# Fitting a helical minibinder to a Pseudomonas racemase

An arginine on a loop marks one end of the binding site on this Asp/Glu/hydantoin racemase from Pseudomonas. In the starting model, it meets two aspartates and a tyrosine of a 65-residue, two-helix minibinder, which runs from there across a hydrophobic target helix to a region of exposed backbone and mixed side chains. All structures here are computed, and every effect on binding is judged from a prediction model's assessment of the interface, with nothing measured.

Target sequence: MLGIGEAAMHAASMLSVRYSILTSLPRSIHIIERNIHSYGLQRRCANIHAADIPVLELERDPAHYLRLRALGLQILRDDRSECLVMGCAGMSQWAQRLQEDLGVPVVDGVQVALKWVESLVQLRLGSSKSLSYAWPLGKVV

Starting binder: HRKIADKIFKRHEKRAEKRAKRLEKRLKEDDDEDSPYYLKLFKRMLKNILKEVKREIYDEYENQQ

Co-folded model of the target and the binder:
Amino acid sequence: MLGIGEAAMHAASMLSVRYSILTSLPRSIHIIERNIHSYGLQRRCANIHAADIPVLELERDPAHYLRLRALGLQILRDDRSECLVMGCAGMSQWAQRLQEDLGVPVVDGVQVALKWVESLVQLRLGSSKSLSYAWPLGKVV
Amino acid sequence: HRKIADKIFKRHEKRAEKRAKRLEKRLKEDDDEDSPYYLKLFKRMLKNILKEVKREIYDEYENQQ
Repeated sequence: MLGIGEAAMHAASMLSVRYSILTSLPRSIHIIERNIHSYGLQRRCANIHAADIPVLELERDPAHYLRLRALGLQILRDDRSECLVMGCAGMSQWAQRLQEDLGVPVVDGVQVALKWVESLVQLRLGSSKSLSYAWPLGKVV
Repeated sequence: HRKIADKIFKRHEKRAEKRAKRLEKRLKEDDDEDSPYYLKLFKRMLKNILKEVKREIYDEYENQQ
């Protein structure tokens, strides 16, 4: 259904004409590249970068935040991007602070996915009838 | 290292639980006969989101050699 990375990339595409992705480890880059192409969201993605800091280390030692901020500033300048996407759920706690410090939207895909699902439910939008999961038609009324 | 991964995942789980409780209360207040269906849909979608979060956090931690 809706993945957290896909949600983040849709949100970034709505907020900017060009966004960059910052993930934790370099091995994630090719995975994110494969996924973004399968979503069809690569057009507005300028580049995918890795901090080369494991999320567990980011959690253990908050001093690494200064490296994340410095990388974020460099990425935005080099890519000329207007939005940054957090490439890993383990980086979610830094998104708000990075947004404040970088002066551009910083998208946390977990929060976007949660809000999107909540919004769909509040709008009474369920699964499509063409999917294997079927709803009684009474739910629409 | 497992304890740190558990801490990160529990934080996401707690945030998601808070949103679920808030939405559940709102759906019950709507007095809509379809509210139970939409609450069940939300909880299923939330479970899928948390499963993906868990995979991302623990796969980085338990990465094969």

Each variant is built on the baseline, the best design so far, and compared with it. Substitutions are always in the binder.

## The target helix and the backbone beside it

The first variant is L23M+E52D. Binder L23, on the first helix, lies against target E118, V121 and Q122. Binder E52, on the second, touches target G3 and I4 and hydrogen-bonds to the I4 backbone. The pair comes out ahead in the prediction and becomes the baseline. M23 keeps the same neighbors, D52 keeps the hydrogen bond but leaves G3, and binder R26 and L27 gain contacts with target Q122 and V121. Flexible methionine may help the first helix settle, though either substitution could be responsible.

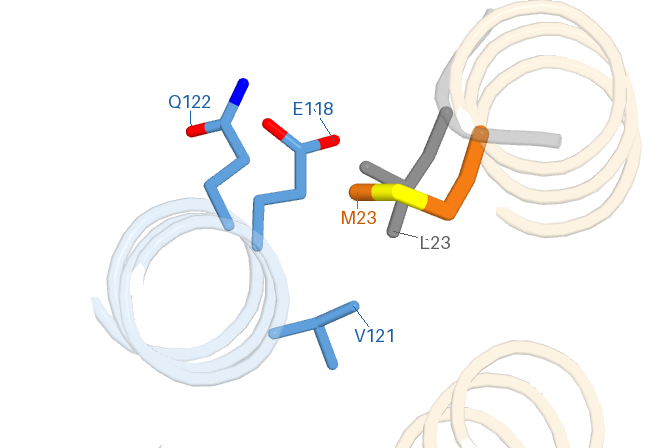
L23M beside target E118, V121 and Q122, with the old side chain gray, the new one orange and target residues blue. Here and below, any dashes link polar atoms that lie close in one sampled model; the text counts only contacts that most of the models share.

K7N+I49R changes binder K7, which forms a salt bridge with target E59, and I49, which nestles among target A113, L114 and V117. The calculation strongly disfavors it. The binder cannot be placed reliably, so there are no new contacts to interpret. Forcing a charge into a hydrophobic patch is a likely cost, and removing the salt bridge may add to it.

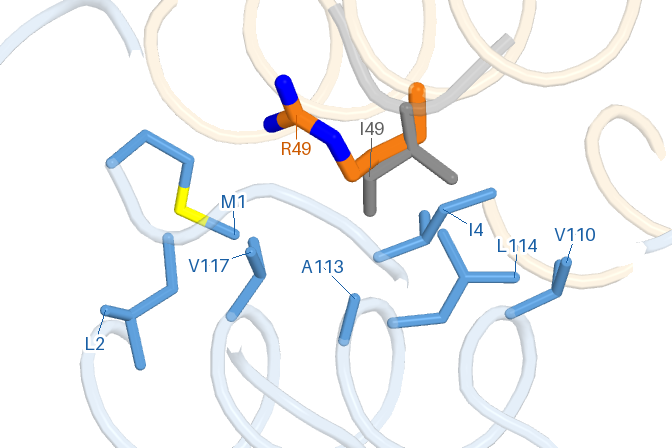
I49R with target V110, A113, L114 and V117.

In R11N+E56R, the old binder R11 pairs with target E59, while E56 touches target I4, C88 and A89 and hydrogen-bonds to the A89 backbone. This variant is expected to reduce affinity greatly. N11 finds no lasting partner, R56 retains only target I4, and binder K7 also loses its bridge to E59. A carboxylate can accept a hydrogen bond from a backbone NH and an arginine side chain cannot, so both helices probably lose an anchor.

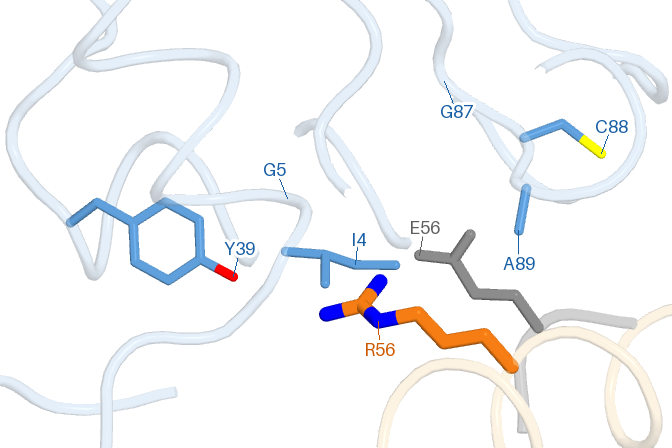
E56R near target I4, G87, C88 and A89.

D52P+E56I replaces the two binder acids that bond to the backbone at target I4 and A89. It comes out far behind in the prediction. P52 makes no consistent contact, and I56 only grazes target I4, C88 and A89. Neither side chain can accept a hydrogen bond, and proline may also distort the second helix.

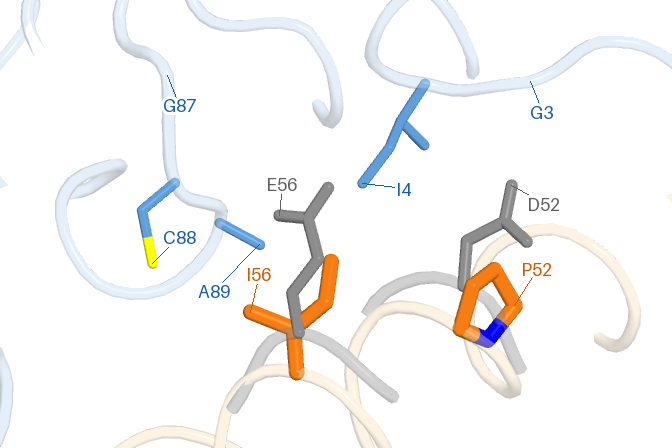
D52P+E56I with target G3, I4, C88 and A89.

Y37F+E56R alters binder Y37, which has no stable target contact in this baseline, along with the glutamate bonded to target A89. A large reduction in affinity is expected. F37 reaches target K129, but R56 lacks the backbone bond, and binder V53 shifts from target A89 to I4. Seeing E56R fare so poorly with different partners casts suspicion on the arginine.

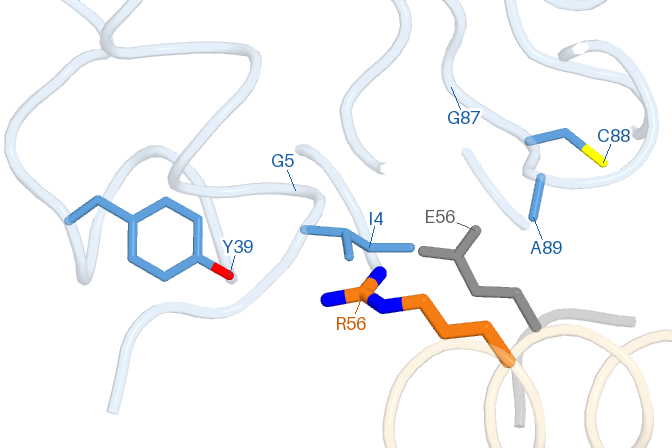
E56R among target I4, Y39, C88 and A89.

M45Y+L46F sits midway along the second helix, where binder M45 rests on target V117 and L46 just brushes L114 and V117. The variant is disfavored by the calculation. Both rings find partners: Y45 touches target M1 and V117, and F46 touches L114, V117 and E118. However, binder D52 loses its backbone hydrogen bond and M23 leaves target V121. The extra bulk may shift the binder, buying local contact at a price elsewhere.

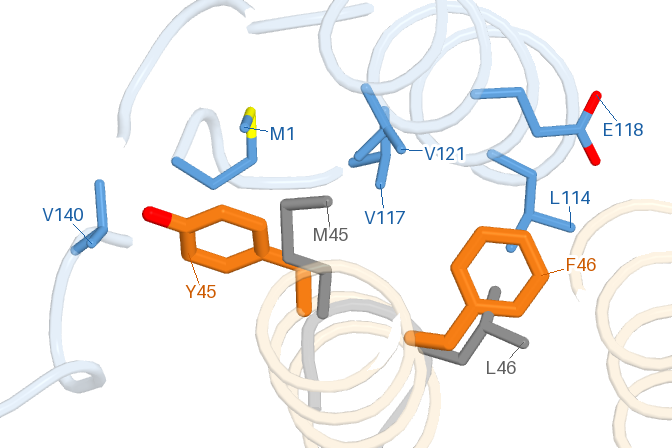
M45Y+L46F against target M1, L114, V117 and E118.

## Around the binder's two termini

I8E+E56D changes binder I8, which lies against target E59, and shortens the acid bonded to target A89. The prediction puts it behind the baseline. D56 keeps the A89 bond. E8 gains a hydrogen bond to target Q93 but sits close to the negative E59, while binder K7 loses its salt bridge and H12 its own bond to the A89 backbone. Repulsion between the glutamates is a plausible cause.

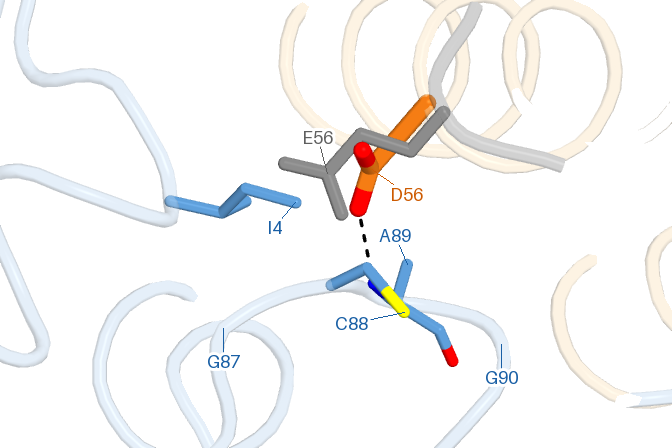
E56D with target I4, C88, A89 and G90.

E56D+N63D combines the same shortening with a substitution at binder N63, a neighbor of target R27. Predicted affinity is essentially unchanged, and the baseline stays. D56 gives up target I4 but holds the A89 backbone, and D63 forms a salt bridge with R27. Unless the two effects cancel, aspartate is acceptable at position 56, which points to I8E as the previous variant's main problem.

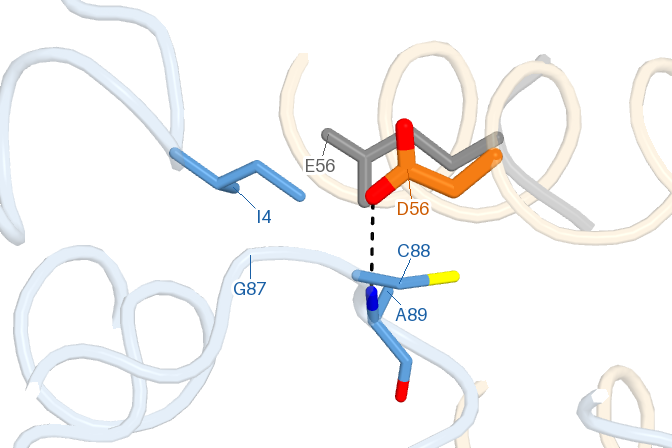
E56D beside target I4, G87, C88 and A89.

At the ends of the binder, H1M+Q64E replaces H1, in contact with target L56, and Q64, in contact with target P54. It comes out level in the prediction and is not kept. Binder M1 scarcely reaches L56, and E64 has no regular partner. These terminal contacts probably contribute little.

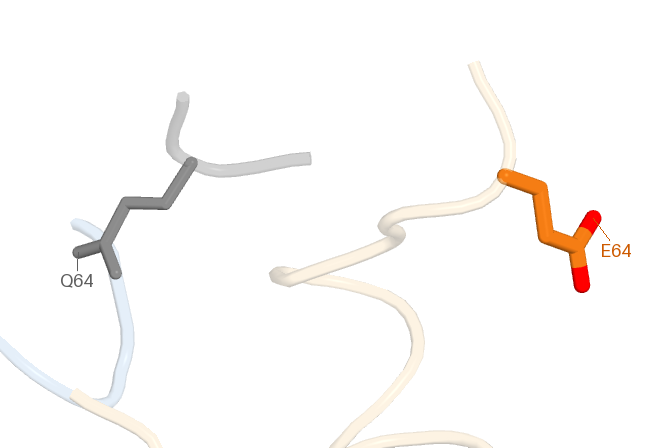
Q64E, with the old binder laid onto the new pose and no target residue near enough to draw.

## The arginine loop and its neighboring helix

D32R+F42Y changes binder D32, a loop residue salt-bridged to target R124, and F42, which covers target V117, E118 and V121. The calculation favors this variant, and both substitutions join the baseline. Y42 keeps the same neighbors. R32 lies against R124 despite their like charges, while binder D34 now supplies a salt bridge to R124 and S35 a hydrogen bond. The rearranged network may outweigh the repulsion, although the tyrosine's share cannot be separated out.

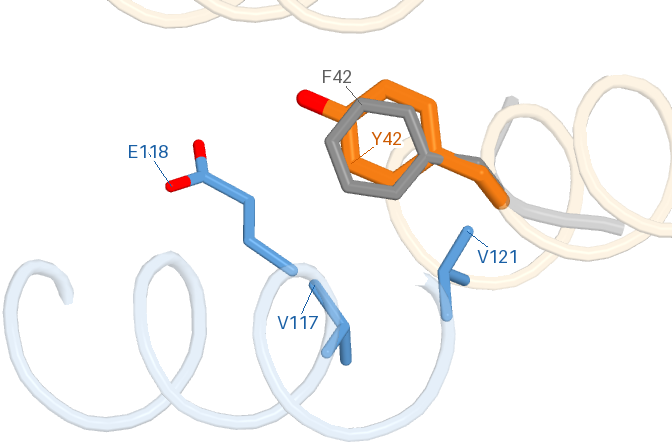
F42Y over target V117, E118 and V121.

## The surface beneath the second helix

D52G+E56L exchanges the binder side chains that hydrogen-bond to target I4 and A89. It is expected to reduce affinity sharply. G52 hardly meets target I4, and L56 touches it without bonding to A89. Hydrophobic contact seems a poor replacement for these polar links, and glycine may loosen the helix too.

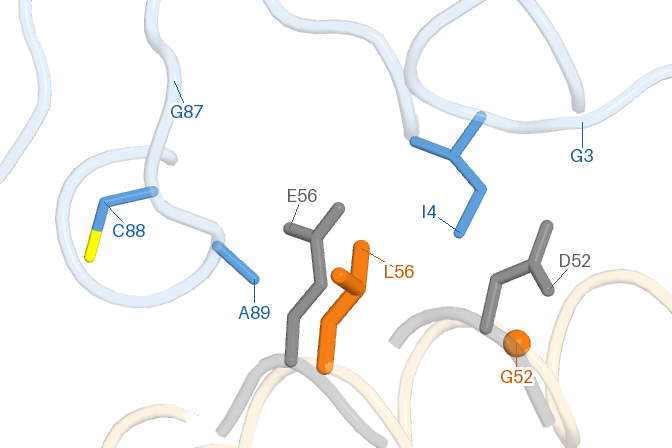
D52G+E56L near target G3, I4, C88 and A89.

D52M+V53A replaces binder D52, bonded to the target I4 backbone, and V53, which sits against target A89 and V110. The calculation finds little difference, so the baseline stands. M52 lies along target G3 and I4, A53 makes only faint contact, and binder I57 now reaches A89. With E56 still present, the hydrogen bond at position 52 appears dispensable, perhaps because new packing compensates.

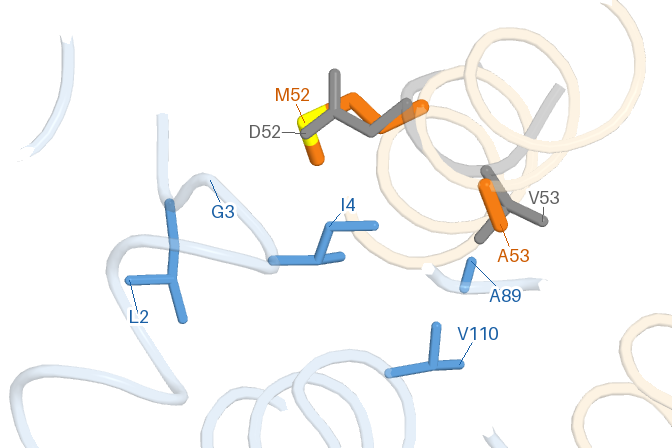
D52M+V53A with target G3, I4, A89 and V110.

In I4L+E56R, the old binder I4 touches target L56, E59 and R60, while E56 touches target I4 and bonds to A89. The variant comes out behind in the prediction. L4 loses E59, R56 loses A89, and binder E60 gives up its hydrogen bond to the target V55 backbone. As before, the missing acceptor at position 56 is the likeliest explanation.

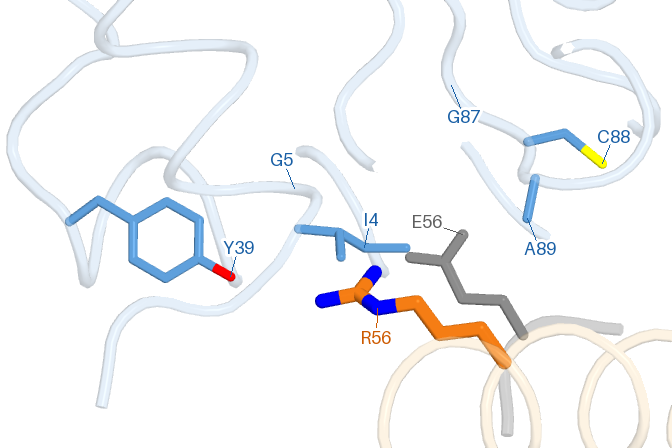
E56R alongside target I4, G5, C88 and A89.

I49L+E60D makes two conservative substitutions. Binder I49 occupies the patch of target A113, L114 and V117, while E60 touches target L25 and hydrogen-bonds to S24 and the V55 backbone. Together they are expected to reduce affinity. L49 no longer meets V117, and D60 loses both hydrogen bonds. Similar chemistry may not be enough when an interaction depends on branching or reach.

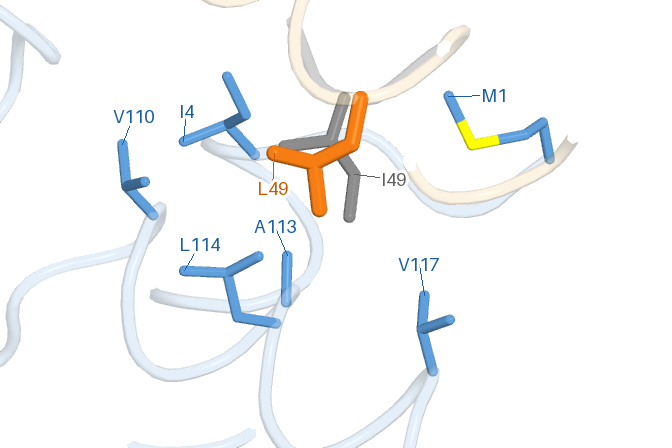
I49L among target V110, A113, L114 and V117.

## The outer edges of the site

R32K+S35N changes two binder neighbors of target R124: R32 lies against it, and S35 hydrogen-bonds to it. The prediction is about even, and neither is carried forward. K32 and N35 reproduce those interactions, suggesting some freedom of side-chain choice around this arginine.

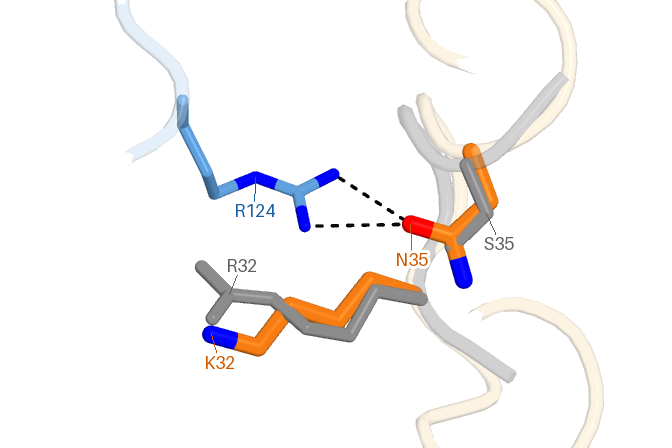
R32K+S35N around target R124.

I4V+E56L trims binder I4, which contacts target L56, E59 and R60, and replaces the glutamate bonded to target A89. The calculation disfavors the pair. V4 loses R60, binder L56 touches only target I4, and binder E60 loses its bond to the V55 backbone. The result fits a preference for an acid at position 56, though the smaller valine may contribute.

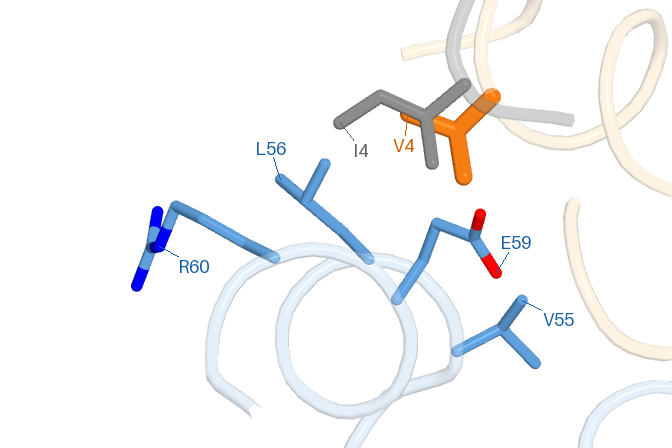
I4V facing target V55, L56, E59 and R60.

R26Y+N63Q acts at opposite ends of the interface, where binder R26 meets target Q122 and N63 meets target R27. It is expected to enhance affinity and becomes the baseline. Both new residues keep those partners. Binder M23 regains target V121 and the D30 backbone hydrogen-bonds to target R124, while Y42 leaves E118. A subtle repositioning may help, but the contacts do not reveal which substitution matters.

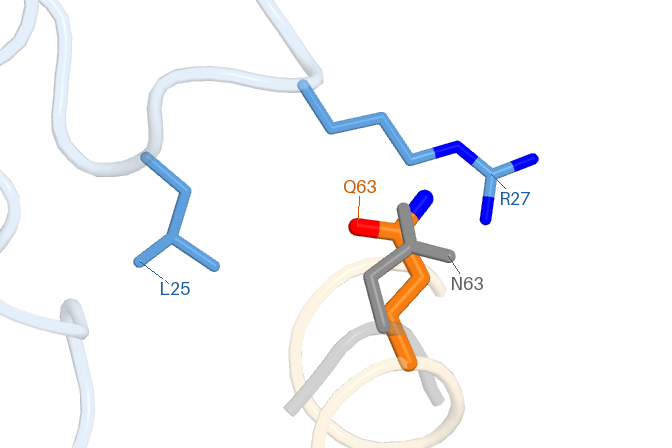
N63Q beside target L25 and R27.

## The whole interface

The best design carries L23M+R26Y+D32R+F42Y+E52D+N63Q. It comes out far ahead of the starting binder in the prediction, with a confidently modelled interface.

Final binder: HRKIADKIFKRHEKRAEKRAKRMEKYLKEDDREDSPYYLKLYKRMLKNILKDVKREIYDEYEQQQ

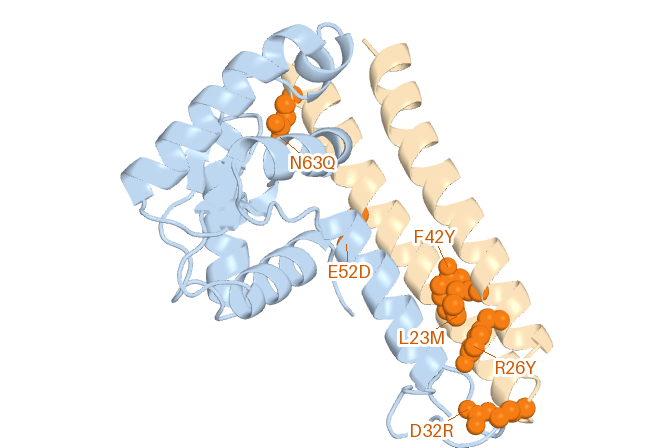
The final complex, with the target pale blue, the binder pale orange and the substituted side chains as orange spheres.

The predictions most consistently favor an acid at binder position 56, able to bond to the target A89 backbone. Every variant with arginine, leucine or isoleucine there falls behind, although each carries a second substitution. They also favor keeping glutamate at 60 to reach target S24 and V55, and isoleucine at 49 to fit A113, L114 and V117.

Around target E59, the favored arrangement is positive side chains at binder 7 and 11, with hydrophobic ones at 4 and 8. Methionine at 23 and tyrosines at 26 and 42 suit the target helix from V117 to Q122, though their individual contributions are unresolved. Target R124 is served by acids at binder 30 and 34 and a small polar residue at 35. Binder position 52 and the termini appear more tolerant.

The calculations argue against a charge at binder 49, an acid at 8, paired aromatic rings at 45 and 46, and helix-breaking residues at 52 combined with loss of the acid at 56.